# Reshaping an antibody interface with Helicobacter CheW

The surface that the antibody Fv covered on the Helicobacter chemotaxis protein CheW consisted of a loop rich in aspartate and proline, together with neighbouring strands bearing hydrophobic and polar side chains. All structures and binding effects described here were computed and are not laboratory measurements.

CheW sequence: MNEQLKEVFDKQQNKKPTGEGVGFDEETLQVISFDVGSEEFAVPILNVKEIVKPIDYTRVPGTPNYVMGVFSLRGSIFPLINLRLRFGLSAIKQDQDTRYLVVYHKDEVVGFVIDKLNEAVRINYSDIDPVPDTISESEELMQGIGKREDRLITILRVENLLKRVF

Starting Fv: VH: QVQLVQSGAEVKKPGSSVKVSCKASGGTFSSYDISWVRQAPGQGLEWMGSISLIYDVINYAQKFQGRVTITADESTSTAYMELSSLRSEDTAVYYCARTVYFSFDHWGQGTLVTVSS VL: DIQMTQSPSSVSASVGDRVTITCRASQGISKFLNWYQQKPGKAPKLLIYAASKLQSGVPSRFSGSGSGTDFTLTISSLQPEDFATYYCQQSSSGNTFGQGTKVEIK

Numbering runs sequentially along each chain, without an antibody numbering scheme. Antibody residues are marked VH or VL.

## The heavy-chain loops and the acidic stretch of CheW

The first candidate combined VH p.Tyr55His, VH p.Val57Ile and VL p.Ser56Asn. Predicted binding was weaker, so the starting design was retained.

In CDR-H2, VH Tyr55 had rested against CheW Tyr125 and Ile128 and hydrogen-bonded to CheW Gln143, while VH Val57 also met CheW Tyr125. VL Ser56, in CDR-L2, only grazed the target. The candidate could not be placed reliably, leaving its contacts unknown. The smaller, more polar histidine may have covered this patch poorly, but no mutation was tested alone.

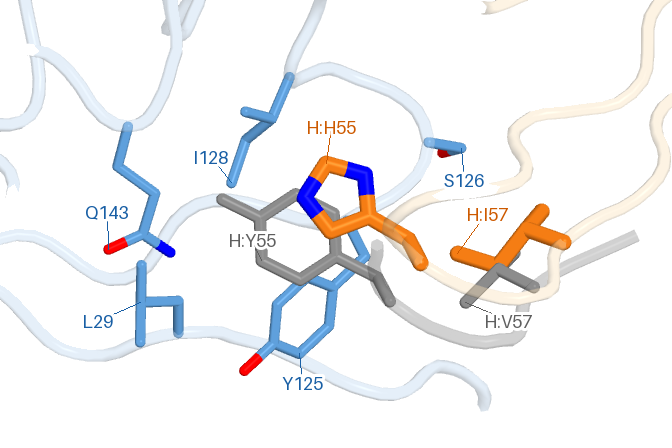
VH p.Tyr55His and p.Val57Ile near CheW Tyr125, Ile128 and Gln143, with old side chains gray, new ones orange and target residues blue. These views use one predicted model apiece and draw its polar contacts as dashes; the text follows the consensus of the predictions, so the two can differ.

The next candidate carried VH p.Asp33Lys, p.Tyr55Phe and p.Phe102Lys. Together they were predicted to strengthen binding, and this became the best design so far.

In CDR-H1, VH Asp33 had sat near the like charge of CheW Asp129. Lysine formed a salt bridge there, hydrogen-bonded to the backbone of CheW Ser126 and kept contact with CheW Pro130. VH Phe55 still met CheW Tyr125 and Ile128 but lacked the hydroxyl to bond with Gln143.

In CDR-H3, VH Lys102 traded the ring's contacts, including CheW Ile145, Lys147 and Leu152, for a salt bridge with CheW Asp127. The backbone hydrogen bond from VL Ser91 to CheW Lys147 also disappeared. Better charge matching plausibly outweighed these losses, though each mutation need not have helped.

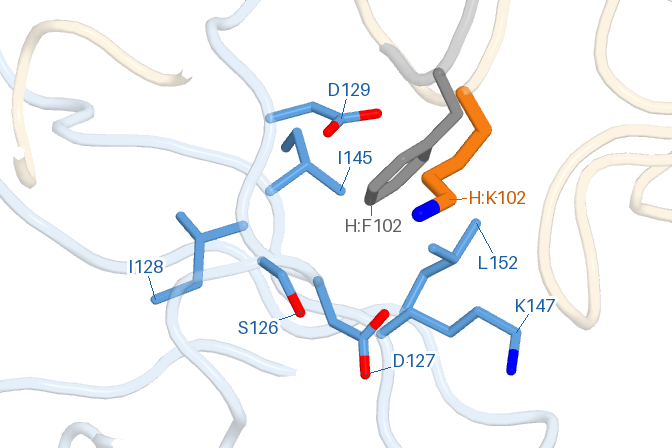
VH p.Phe102Lys among CheW Asp127, Asp129, Ile145 and Lys147.

VH p.Lys102Asp followed on its own. Predicted affinity was much lower, and lysine stayed. That residue had paired with CheW Asp127 while its backbone bonded to CheW Asp129. No dependable arrangement emerged for the mutant, but repulsion between the new carboxylate and these aspartates was a likely cause.

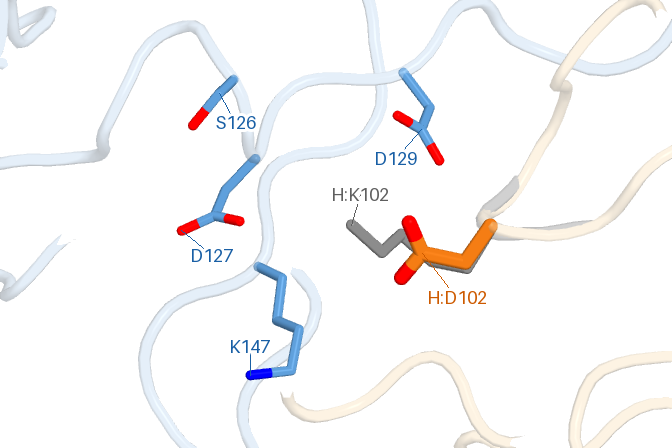
VH p.Lys102Asp, overlaid on the earlier design's pose, near CheW Asp127 and Asp129.

## CDR-H3 along the target's prolines

With VH p.Val100Thr, predicted binding was essentially unchanged, and valine was kept. Both side chains lay against CheW Pro130, Val131 and Pro132. Threonine has nearly the same branched shape as valine, which probably preserved the fit, and its hydroxyl brought no evident benefit.

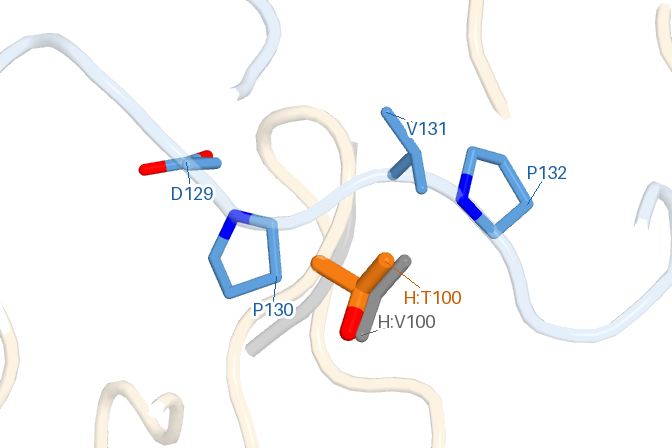
VH p.Val100Thr beside CheW Pro130, Val131 and Pro132.

At the adjacent position, VH p.Tyr101Asp was predicted to weaken binding greatly and was discarded. The tyrosine had made a backbone-to-backbone hydrogen bond with CheW Pro130 and nestled against CheW Pro132, Ile145 and Leu152. The candidate's placement was uncertain, but a short, charged aspartate would be expected to suit that nonpolar surface much less well than an aromatic ring.

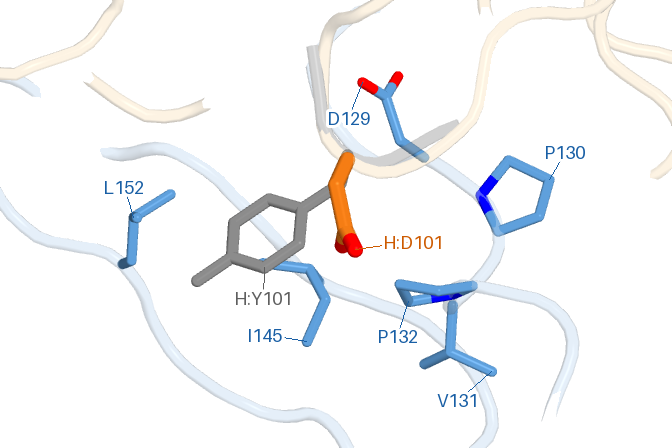
VH p.Tyr101Asp, superimposed on the earlier design's pose, with CheW Pro130, Pro132, Ile145 and Leu152.

Another candidate joined VH p.Phe55Ile, p.Thr99Leu and p.Tyr101Trp. Its predicted binding was far weaker than that of the best design so far, and none of the mutations was kept.

VH Phe55 had covered CheW Tyr125 and Ile128, whereas VH Thr99 had only brushed CheW Asp129 and Pro130. Tryptophan may have been too bulky for the site of VH Tyr101, or isoleucine a poor substitute for the ring at VH 55. Without a trustworthy complex or separate mutations, the cause remained open.

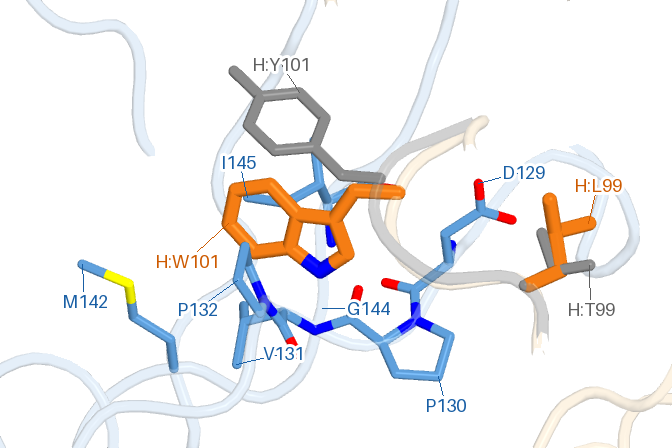
VH p.Tyr101Trp and p.Thr99Leu, laid onto the earlier design's pose, near CheW Asp129, Pro130, Pro132 and Ile145.

## The loops flanking CDR-H3

VH p.Phe55Leu, VH p.Asn59Leu and VL p.Ser93His came next. Predicted affinity was much lower, and the set was dropped.

VH Asn59, in CDR-H2, had only skimmed CheW Glu20 and Ser126, and VL Ser93, in CDR-L3, had no stable partner. Removing the VH Phe55 ring from CheW Tyr125 and Ile128 was therefore a reasonable suspect, although the new contacts could not be established.

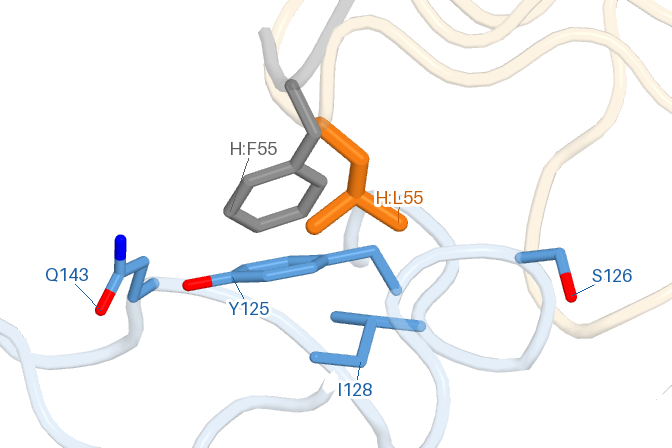
VH p.Phe55Leu, overlaid on the earlier design's pose, beside CheW Tyr125, Ile128 and Gln143.

VH p.Tyr101Asp was then combined with VL p.Ser92Asp and p.Ser93Gly. These mutations were predicted to weaken binding sharply and were not adopted.

No reliable binding mode was found. The backbone of VL Ser92 had bonded to CheW Lys147, and an aspartate might in principle have paired with that lysine. However, the VH mutation had already caused a large predicted loss alone, so the result said little about either VL mutation.

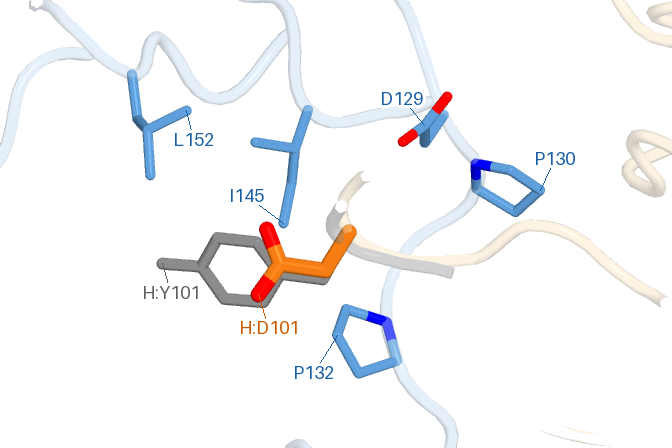
VH p.Tyr101Asp near CheW Pro130, Pro132, Ile145 and Leu152.

For VH p.Ser31Phe, VH p.Val57Ile and VL p.Gly94Thr, predicted binding was far weaker, leaving the best design so far in place.

VH Ser31 in CDR-H1 had lightly touched CheW Pro130, as VL Gly94 in CDR-L3 had CheW Glu20. VH Val57 had leaned on CheW Tyr125 and Ser126. Each replacement added bulk, so crowding was possible, but the modelled complex was too uncertain to show it. Isoleucine at VH 57 had also appeared in the first candidate, likewise alongside other mutations.

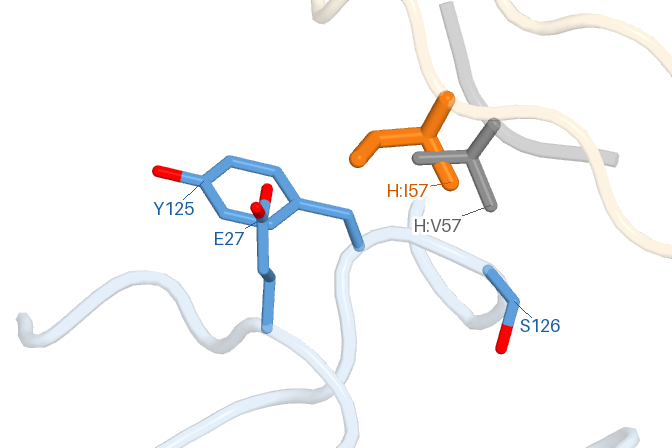
VH p.Val57Ile with CheW Glu27, Tyr125 and Ser126.

## The patch around CheW Lys147

The following candidate contained VH p.Asn59Phe, VL p.Phe32Leu and VL p.Gly94Glu. It had lower predicted affinity and was set aside.

In CDR-L1, VL Phe32 had spanned CheW Lys147, Asp150 and Leu152, whereas leucine reached only Lys147. VH Phe59 gained contact with CheW Tyr125 and Ser126, and VL Glu94 merely grazed CheW Val22. The reduced coverage at VL 32 may have outweighed the added contact, though the extra negative charge could also have contributed.

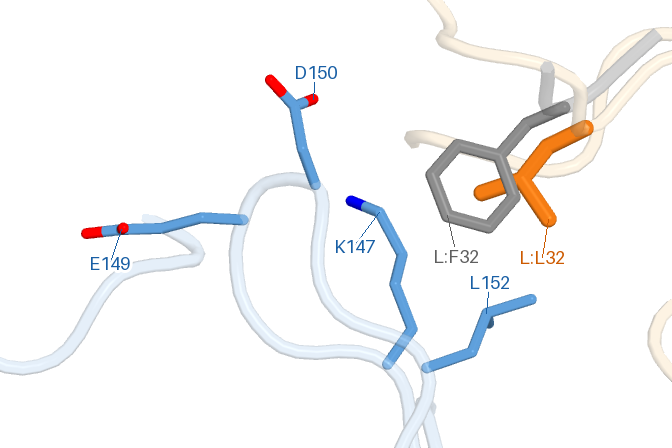
VL p.Phe32Leu beside CheW Lys147, Asp150 and Leu152.

VH p.Lys102Phe, a return to the starting residue, was predicted to strengthen binding and gave the new best design so far.

The salt bridge to CheW Asp127 was lost, but the ring settled against CheW Asp127, Asp129, Ile145, Gly146 and Lys147. The backbone hydrogen bond to CheW Asp129 persisted, and VL Ser91 regained its bond to CheW Lys147. Broad packing apparently served this position better than a charge pair. By inference, the earlier gain that included lysine had come from its companion mutations.

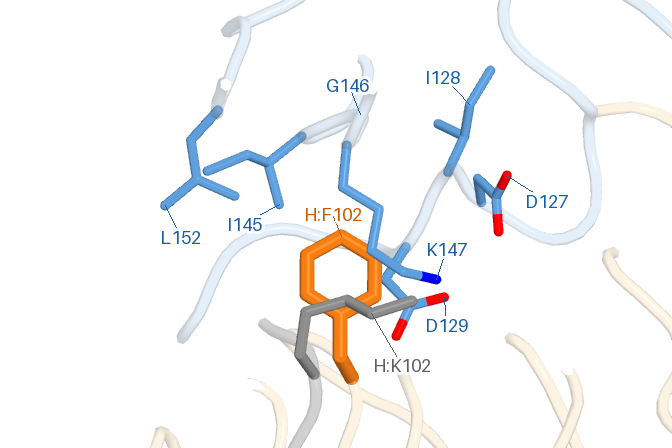
VH p.Lys102Phe among CheW Asp127, Asp129, Ile145, Gly146 and Lys147.

In CDR-L1, VL p.Ser30Asn left predicted affinity about the same and was not carried forward. Serine had scarcely reached CheW Asp150, while asparagine hydrogen-bonded to it. Such a bond at the rim may simply have replaced bonds to water, yielding little net benefit.

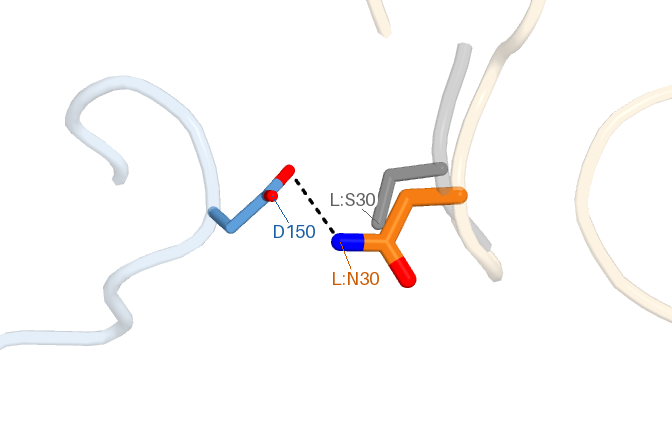
VL p.Ser30Asn next to CheW Asp150.

## The heavy-chain face and the light-chain edge

VH p.Ile54Tyr, p.Phe55Tyr and p.Thr99Arg were introduced together. Predicted binding was much stronger, and all three entered the best design so far.

In CDR-H2, VH Tyr54 kept the isoleucine's contact with CheW Gln143 and extended to CheW Arg157. VH Tyr55 retained the ring contacts with CheW Leu29, Tyr125, Ile128 and Gln143 and restored the hydrogen bond to Gln143. Where threonine had hardly reached the target, VH Arg99 lay against CheW Asp129 and formed a salt bridge.

Elsewhere, VH Lys33 gained a hydrogen bond to the backbone of CheW Ile128, and VH Phe102 lost contact with CheW Asp127. Wider aromatic coverage and better polar pairing probably contributed, but their shares could not be separated.

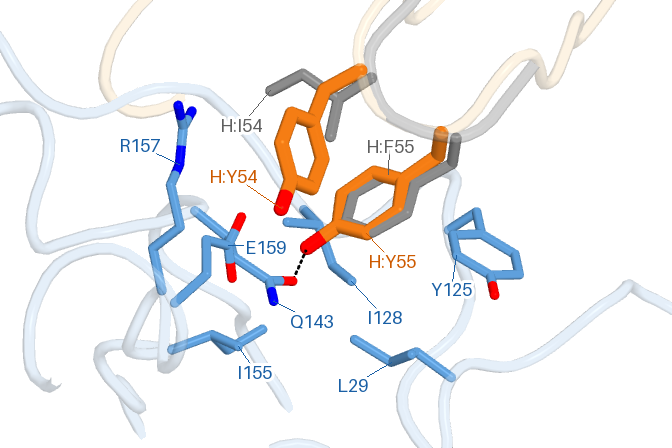
VH p.Phe55Tyr and p.Ile54Tyr with CheW Leu29, Tyr125, Ile128, Gln143 and Arg157.

Within CDR-H3, VH p.Arg98Asn, p.Arg99Leu and p.Tyr101Arg were combined. Predicted affinity was far lower, and the candidate was discarded.

VH Asn98 lost the salt bridge to CheW Asp133, and VH Leu99 still touched CheW Asp129 but could not pair with its charge. VH Arg101 kept contact with CheW Ile145 while losing Pro132 and the backbone bond to Pro130. These changes likely loosened the hold along the acidic loop, and a positive charge at VH 101 did not compensate.

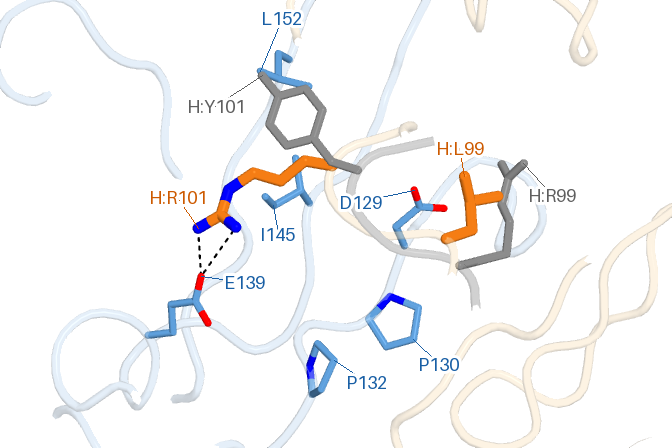
VH p.Tyr101Arg and p.Arg99Leu near CheW Asp129, Pro130, Pro132 and Ile145.

In CDR-L3, VL p.Ser92Tyr made no appreciable difference to predicted binding, so serine remained. Both residues bonded to CheW Lys147 through their backbone, which probably explained the tolerance for a larger side chain. VH Phe102 also regained contact with CheW Asp127, without evident benefit.

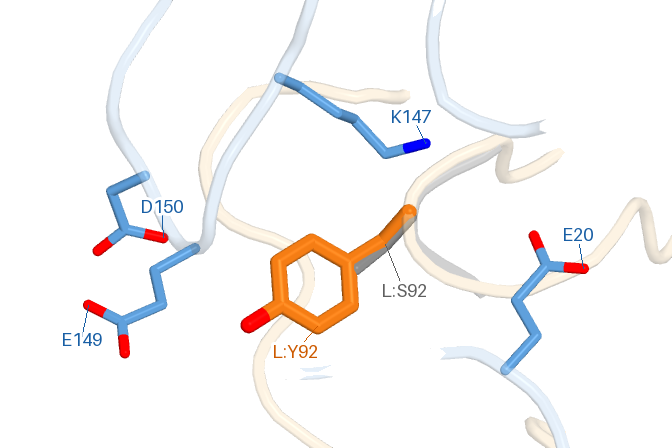
VL p.Ser92Tyr near CheW Glu20, Lys147, Glu149 and Asp150.

## The whole interface

The best design overall differed from the start by VH p.Asp33Lys, p.Ile54Tyr and p.Thr99Arg, and its predicted binding was much stronger, with a confidently modelled interface. VH Tyr55 and Phe102 had returned to their original identities, and VL was unchanged.

Final Fv: VH: QVQLVQSGAEVKKPGSSVKVSCKASGGTFSSYKISWVRQAPGQGLEWMGSISLYYDVINYAQKFQGRVTITADESTSTAYMELSSLRSEDTAVYYCARRVYFSFDHWGQGTLVTVSS VL: DIQMTQSPSSVSASVGDRVTITCRASQGISKFLNWYQQKPGKAPKLLIYAASKLQSGVPSRFSGSGSGTDFTLTISSLQPEDFATYYCQQSSSGNTFGQGTKVEIK

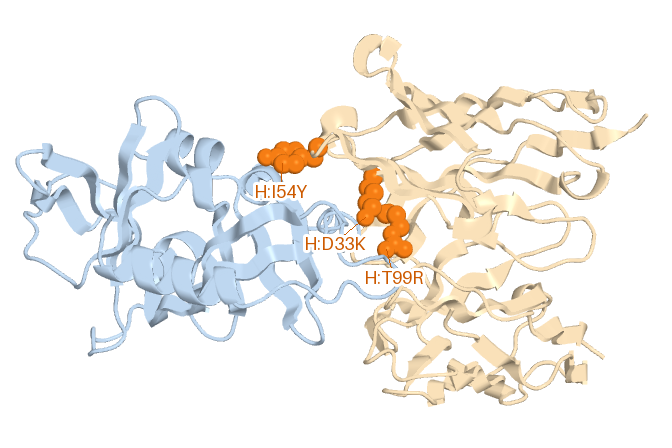
The final complex, with CheW in pale blue, the Fv in pale orange and side chains that differ from the start as orange spheres.

The predictions favored positive side chains facing the acidic loop: VH Lys33 and Arg99 at CheW Asp129, and VH Arg98 at CheW Asp133. Beside these, they favored aromatic rings. Single mutations supported VH Tyr101 against CheW Pro132 and Ile145, and VH Phe102 against the strand from CheW Ile145 to Lys147. Support for VH Tyr54 and Tyr55 around CheW Gln143, for VL Phe32 over CheW Lys147 and Leu152, and for the basic residues came only from combined mutations.

The clearest thing to avoid was aspartate at VH 101 or 102, and even a salt-bridging lysine at VH 102 was less favored than phenylalanine. More tentatively, the predictions argued against aliphatic replacements at VH 55 or VL 32, histidine at VH 55 and isoleucine at VH 57. The mutations tried at VH 100, VL 30 and, singly, VL 92 were tolerated but offered no predicted gain.